Engineer: This site on the DUF7344 domain-containing protein from Halomarina mixes acidic side chains with arginines and exposed hydrophobic groups. How can an antibody Fv cover the greasy patches while satisfying the charges beside them?

The target is: MGTDEVLATNSREATIDETLRVLADHERRYVCYYLHREGSMDVDTLARWVAATKAGSHPSADDLTATGVALRHVHLPTLADTGIVEYDREEGVARLAEDAPFVRELLAVTGVELE

The starting binder is: VH: QVQLVQSGAEVKKPGSSVKVSCKASGGTSSKNLDSWVRQAPGQGLEWMGRIDYYFGYTNYAQKFQGRVTITADKSTSTAYMELSSLRSEDTAVYYCARLVLYKEEGVPTMLYWGQGTLVTVSS VL: DIQMTQSPSSVSASVGDRVTITCRASQGILNILAWYQQTPGKAPKLLIYAADKLQSGVPSRFSGSGSGTDFTLTISSLQPEDFATYYCQQIYIGSWTFGPGTKVDIK

Folding the sequences together gives this model.
Amino acid sequence: MGTDEVLATNSREATIDETLRVLADHERRYVCYYLHREGSMDVDTLARWVAATKAGSHPSADDLTATGVALRHVHLPTLADTGIVEYDREEGVARLAEDAPFVRELLAVTGVELE
Amino acid sequence: QVQLVQSGAEVKKPGSSVKVSCKASGGTSSKNLDSWVRQAPGQGLEWMGRIDYYFGYTNYAQKFQGRVTITADKSTSTAYMELSSLRSEDTAVYYCARLVLYKEEGVPTMLYWGQGTLVTVSS
Amino acid sequence: DIQMTQSPSSVSASVGDRVTITCRASQGILNILAWYQQTPGKAPKLLIYAADKLQSGVPSRFSGSGSGTDFTLTISSLQPEDFATYYCQQIYIGSWTFGPGTKVDIK
């Protein structure tokens, strides 16, 4: 769909809606939290951190594997497609996109510790 | 096997800046992370910050925020740490170190260290 | 930042002694803790990663344990080359903070 600067207000609201939709998933919020705190991360490290956060402790091998699969095939592609993260699947690295500063504000509203 | 070779010792006056280089051999992966650590005479190790080669993203310890700049030149496999507004308490050995991810996938550690660079700040 | 403390700050020991060094984090760091050995004038050397994994080439008399906030490095039978300063480090999140170090001296 085309973009139109005349409709900047509508474009902003649509972007907020899409971001809130994407961030309705707690694993995606944890991904954004860690990338915000650390800048960029290797995806294997990120998966371990997210799995540990979900578990509230050391993740099991199964949980780590499941989280890793979800990050690589669902969460990071979704976050990349919506312009929230930069994800290089081949190199296995990710970071918050430079033009996603409002993500911090939205994550703070959702109660994730992003300060 | 990675080797990190740092630039030579420096003597600086208060208020000036120093820039230490760290050249890696055998470690040109785009995923590499380099950290900088300093050690004042008779003191412990103090983490200063890091840079990610792939994105060029930096994290600095709050103590050094605003005075330290870490950069990398991927084409020469060289990282740089610049510390400005030097004071006598910045006299220290400055180390670069490279992060390695171990077999557990995503368990990082600082395995490779440079030889250290002595920076002396005196009038 | 996550604060790291170590105990004791120094210990005097003889060859053959068992030495135990503890490290405490101000908040949970999972098992993302490393132990380093440093002799005067040299760069730190990695001994233990992931709290309890022995780095290749490190003698088996070194061992690590712990998770969460409390960690231990043990040298089961101290050797002459083990007189050094030992540091823990968290590499989990934020600033990758070192502990203040523990000096192991000859008695």

Analyst: That depends on which side chain sits where. All structures and binding effects here are computed predictions, not experimental findings. HC and LC mark the binder's heavy and light chains, and unprefixed residues are the target's. Numbering is sequential along each chain.

Engineer: In CDR-L1, LC L30 rests on A52. In CDR-L3, LC Y92 lies against W49 and hydrogen-bonds to Y34, with a backbone bond to W49 too. Tell me if LC L30E with LC Y92E compromises binding.

Analyst: Yes, predicted binding is badly compromised, and no reliable pose emerges. Charged carboxylates probably suit these hydrophobic contacts poorly. The starting design remains the incumbent, our best so far.

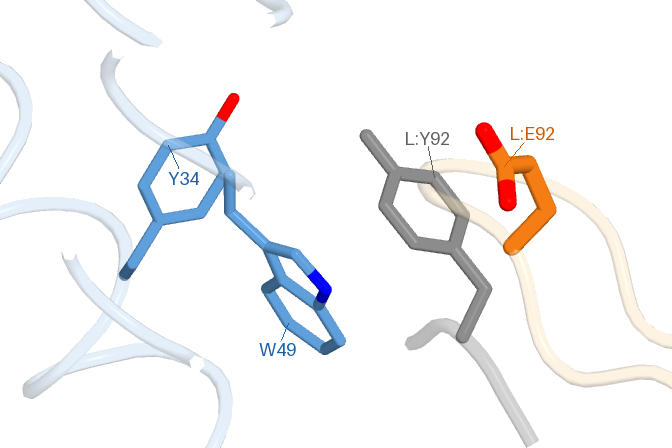
LC Y92E near Y34 and W49, with the old side chain gray, the new one orange and target residues blue. In every panel, a dashed line is a polar contact in that particular model; the text goes by what most predictions agree on, which may be fewer bonds.

Engineer: HC Y54 in CDR-H2 hydrogen-bonds to D88 and touches E91 and V93, while HC P108 in CDR-H3 meets W49. Predict the consequence of HC Y54F with HC P108A for engagement.

Analyst: Probably far weaker engagement, with no dependable placement. Losing either the tyrosine's hydroxyl or the proline's constraint on the loop could be responsible.

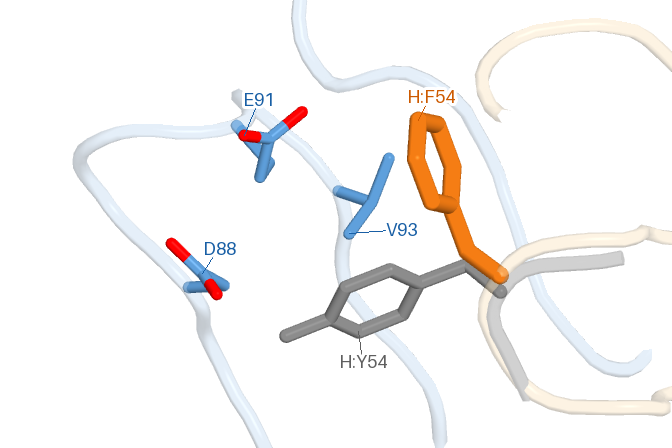
HC Y54F overlaid on the earlier pose, beside D88, E91 and V93.

Engineer: HC D52 in CDR-H2 hydrogen-bonds to S40, and LC G94 in CDR-L3 makes a backbone hydrogen bond to E38. What is the expected effect of HC D52N with LC G94R?

Analyst: They are expected to diminish binding sharply, and the new contacts are uncertain. Arginine near E38 looks attractive, but the loop may need glycine's flexibility, or S40 may prefer a charged acceptor.

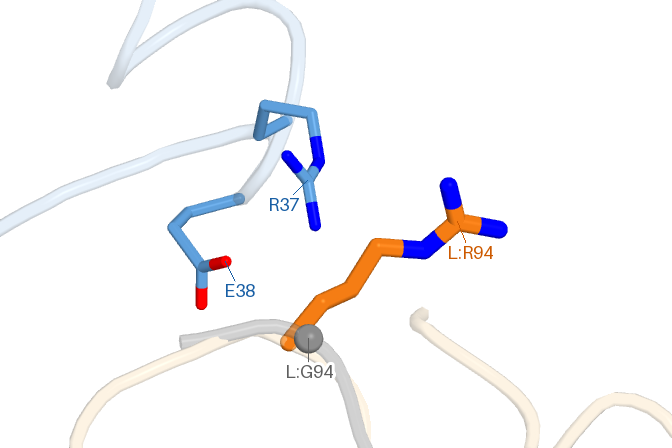
LC G94R overlaid on the earlier pose, near R37 and E38.

Engineer: HC S30 in CDR-H1 hydrogen-bonds to E91, and HC F55 in CDR-H2 nestles against S40, V93, A94 and R95. Should I expect HC S30D with HC F55Y to leave binding intact, or change it?

Analyst: Change it, much for the worse, in a prediction that yields no trustworthy pose. Aspartate may repel E91, and the added hydroxyl may crowd the ring's niche.

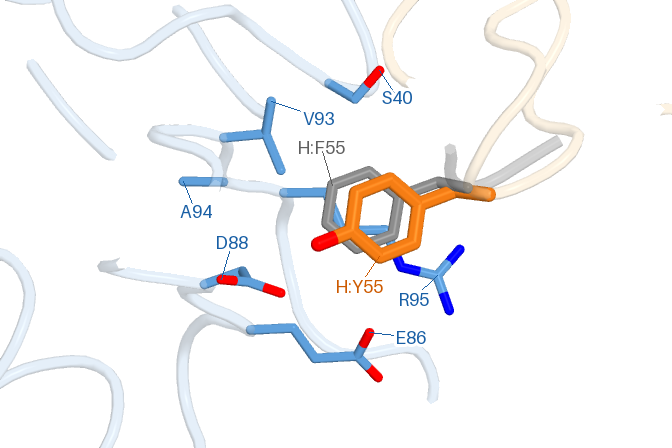
HC F55Y overlaid on the earlier pose, among S40, V93, A94 and R95.

Engineer: HC Y57 in CDR-H2 leans on E38 and G39, and LC L30 on A52. If the binder carries HC Y57V and LC L30K, does binding get stronger?

Analyst: No, it is predicted to weaken greatly. Without a credible pose, I can only suggest that valine offers neither the ring's surface nor a hydroxyl, or that lysine suits the leucine's spot poorly.

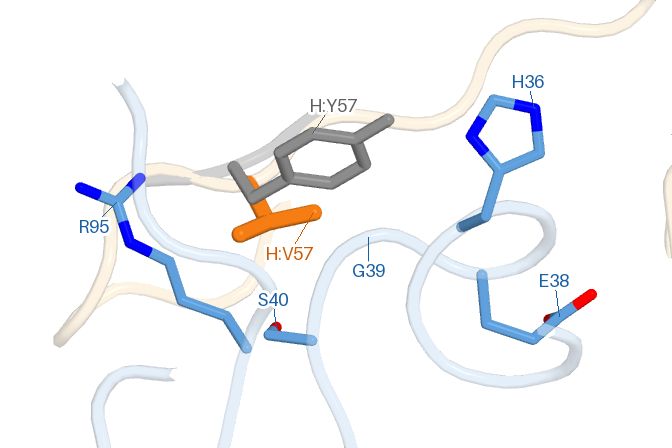
HC Y57V overlaid on the earlier pose, near E38, G39 and S40.

Engineer: HC N59 in CDR-H2 only grazes R37 and E38, while HC P108 contacts W49. Tell me if HC N59R with HC P108F compromises binding.

Analyst: Yes, modelled binding suffers severely, and this candidate has no settled placement. Both substitutions add bulk that the interface may not accommodate.

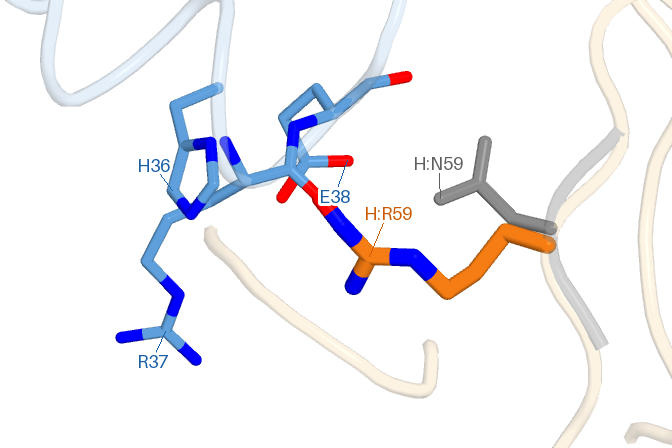
HC N59R beside H36, R37 and E38.

Engineer: HC K31 in CDR-H1 forms a salt bridge with D42 and touches V93. LC N31 in CDR-L1 lies against H58. Predict the consequence of HC K31S with LC N31Q.

Analyst: Probably much weaker engagement, with the geometry unresolved. Serine cannot keep the salt bridge, a plausible cause, although the longer glutamine may also matter.

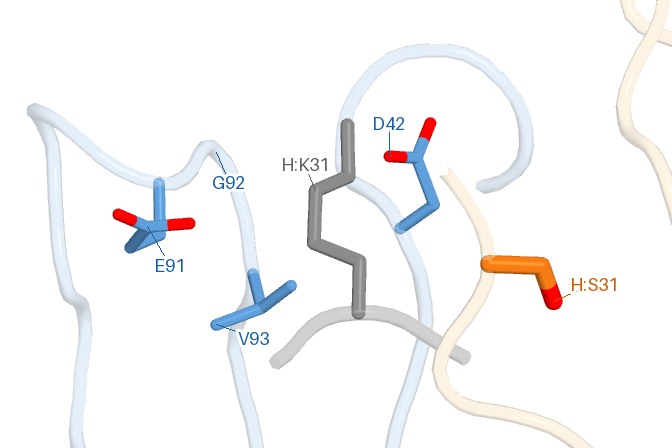
HC K31S overlaid on the earlier pose, near D42, E91 and V93.

Engineer: HC G106 in CDR-H3 makes a backbone hydrogen bond to T45, and LC I32 in CDR-L1 touches W49. What is the expected effect of HC G106P with LC I32D?

Analyst: They are expected to enhance binding greatly, and this candidate becomes the incumbent. HC P106 keeps the T45 bond and adds packing against D44, R48 and L64, while LC D32 forms a salt bridge with R48. Hydrogen bonds also appear between HC E105 and H58 and between LC N31 and R48. LC L30 trades A52 for S57, and LC Y92 loses its hydrogen bonds to Y34 and W49. Proline may stiffen the loop while aspartate balances the arginine's charge, but their contributions cannot be separated.

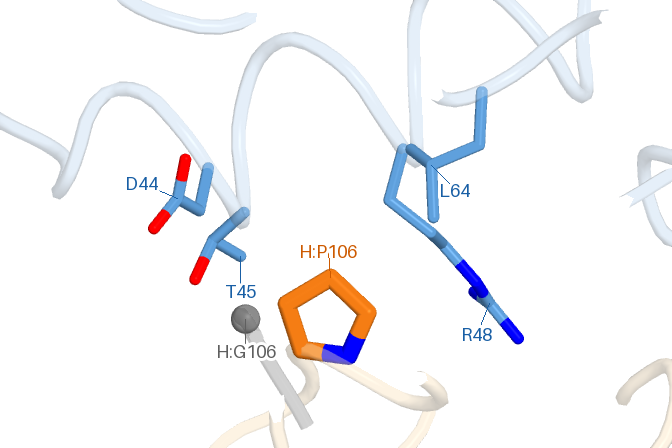
HC G106P among D44, T45, R48 and L64.

Engineer: In this incumbent, HC K31 still pairs with D42, and HC P108 just brushes T45. Should I expect HC K31R with HC P108N to leave binding intact, or change it?

Analyst: Expect a large change for the worse, with no convincing pose. Arginine preserves the charge, so its different shape or the lost proline is the likelier cause.

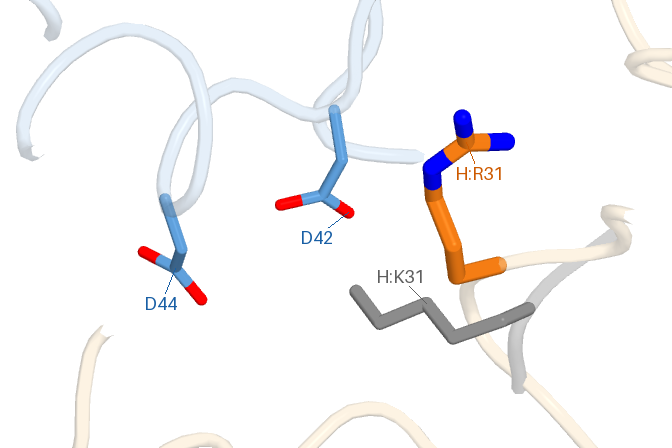
HC K31R overlaid on the earlier pose, near D42 and D44.

Engineer: HC D52 bonds to S40, and HC P108 skims T45. If the binder carries HC D52F and HC P108N, does binding get stronger?

Analyst: No, predicted binding falls steeply, and the contacts cannot be assigned. Phenylalanine's side chain cannot replace the bond to S40, and removing proline may again disturb CDR-H3.

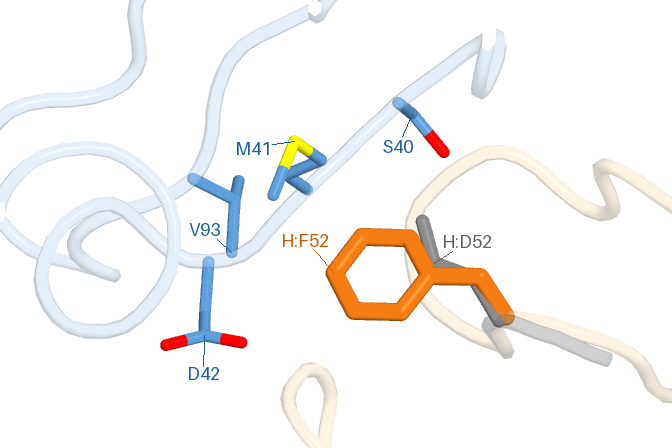
HC D52F near S40, M41, D42 and V93.

Engineer: HC E105 in CDR-H3 hydrogen-bonds to H58, and LC I93 in CDR-L3 fits among Y34, R37, E38 and W49. Tell me if HC E105L with LC I93L compromises binding.

Analyst: Yes, heavily, according to the prediction, which gives no firm pose. One substitution removes the polar partner of H58, and the other moves a branch point in what may be a snug fit.

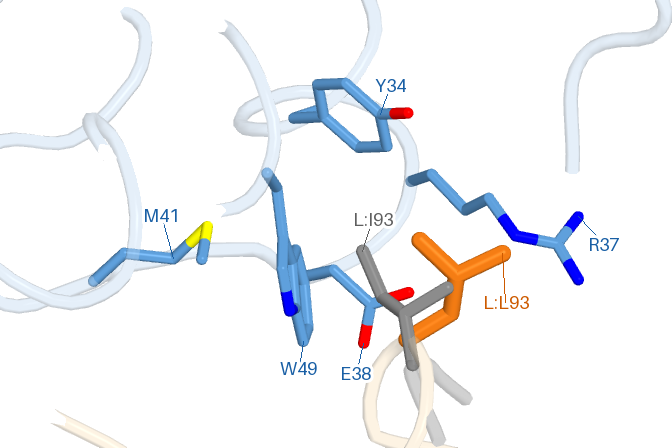
LC I93L among Y34, R37, E38 and W49.

Engineer: With HC P108 at the edge of T45 and LC I93 in that same cluster, predict the consequence of pairing HC P108N with LC I93L.

Analyst: Probably far weaker engagement, again without a reliable placement. HC E105 is retained, so loop shape or the isoleucine's fit seems to matter, though neither substitution appears alone.

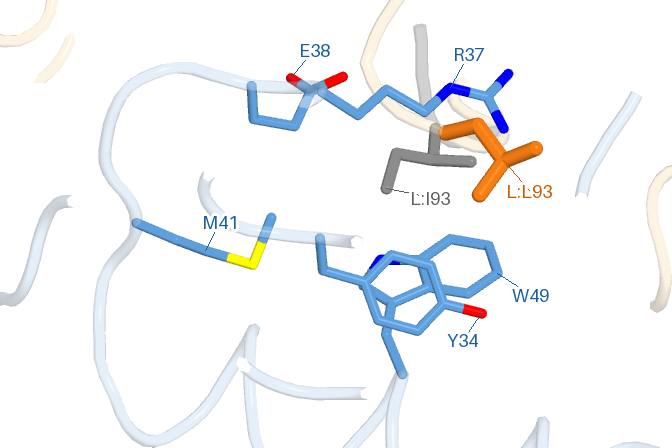
LC I93L overlaid on the earlier pose, beside Y34, R37, E38 and W49.

Engineer: HC L33 in CDR-H1 has no persistent target contact, and HC Y57 now rests on G39, S40 and R95. What is the expected effect of HC L33Q with HC Y57T?

Analyst: They are expected to enhance binding, and both pass into the new incumbent. HC T57 keeps the packing against G39 and S40 and adds a hydrogen bond to S40, perhaps because its hydroxyl sits close to the backbone. HC Q33 makes no lasting contact either, but an indirect contribution is possible.

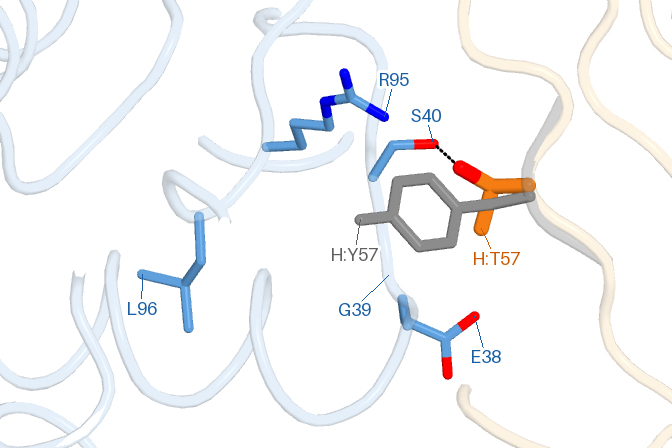
HC Y57T near G39, S40 and R95.

Engineer: HC Y54 bonds to D88 and touches E91 and V93, while HC T57 engages G39 and S40. Should I expect HC Y54H with HC T57Y to leave binding intact, or change it?

Analyst: Expect a change for the worse. HC H54 reproduces the tyrosine's contacts, whereas HC Y57 lies on E38 and G39 without the S40 bond. That loss is a plausible cause, though histidine may share the blame.

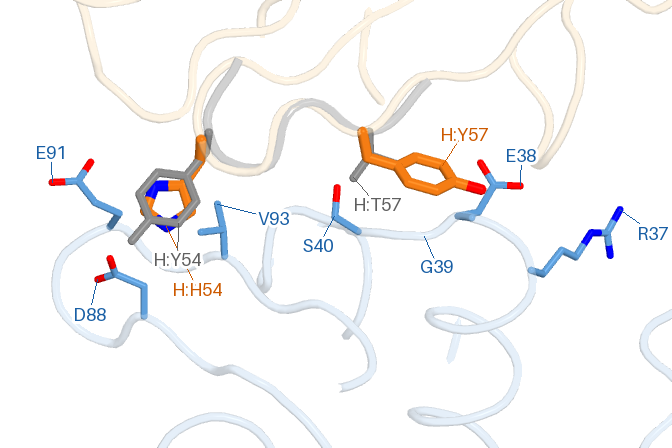
HC Y54H and HC T57Y with E38, G39, S40, D88, E91 and V93.

Engineer: HC P106 contacts D44, T45, R48 and L64, and LC L30 touches W49 and S57. If the binder carries HC P106G and LC L30F, does binding get stronger?

Analyst: No, it is predicted to become far weaker. HC G106 keeps only the T45 bond, and LC F30 meets A52 and S57. HC E105 and LC N31 lose their hydrogen bonds to H58, and LC I93 leaves E38. HC E105 gains a backbone bond to R48 and LC Y92 regains Y34, apparently too little compensation. The missing proline or the bulkier ring may be shifting the loops.

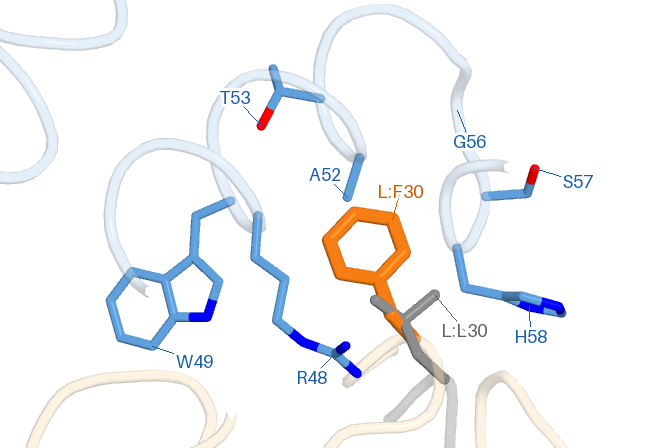
LC L30F near W49, A52, S57 and H58.

Engineer: Which design comes out best overall?

Analyst: The incumbent carrying HC L33Q, HC Y57T, HC G106P and LC I32D. It is predicted to bind far better than the start, with a confidently modelled interface.

Its sequence is: VH: QVQLVQSGAEVKKPGSSVKVSCKASGGTSSKNQDSWVRQAPGQGLEWMGRIDYYFGTTNYAQKFQGRVTITADKSTSTAYMELSSLRSEDTAVYYCARLVLYKEEPVPTMLYWGQGTLVTVSS VL: DIQMTQSPSSVSASVGDRVTITCRASQGILNDLAWYQQTPGKAPKLLIYAADKLQSGVPSRFSGSGSGTDFTLTISSLQPEDFATYYCQQIYIGSWTFGPGTKVDIK

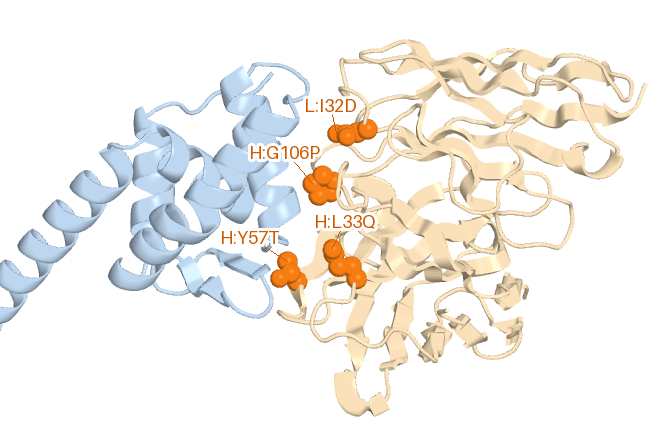
The final complex, with the target pale blue, the binder pale orange and side chains that differ from the start as orange spheres.

Engineer: What does this target want from a binder?

Analyst: Every substitution comes paired, so individual preferences are inferences. Around R48, the predictions favor compact packing from HC P106 and HC V107 and an acid at LC 32, with polar HC E105 and LC N31 reaching H58. They favor short hydrogen-bonding side chains at HC 52 and HC 57 for S40, and opposite charges where HC K31 meets D42 and HC R50 meets E38. Aromatic HC Y54 and HC F55 cover V93, with the tyrosine also bonding to D88, while LC L30, LC Y92 and LC I93 cover W49.

The predictions disfavor candidates that put charge at LC 30 or LC 92, an acid at HC 30 beside E91, or bulk at HC 52, HC 59 or LC 94. They also favor keeping HC P108 despite its slight contact, and they caution that even conservative swaps can be costly.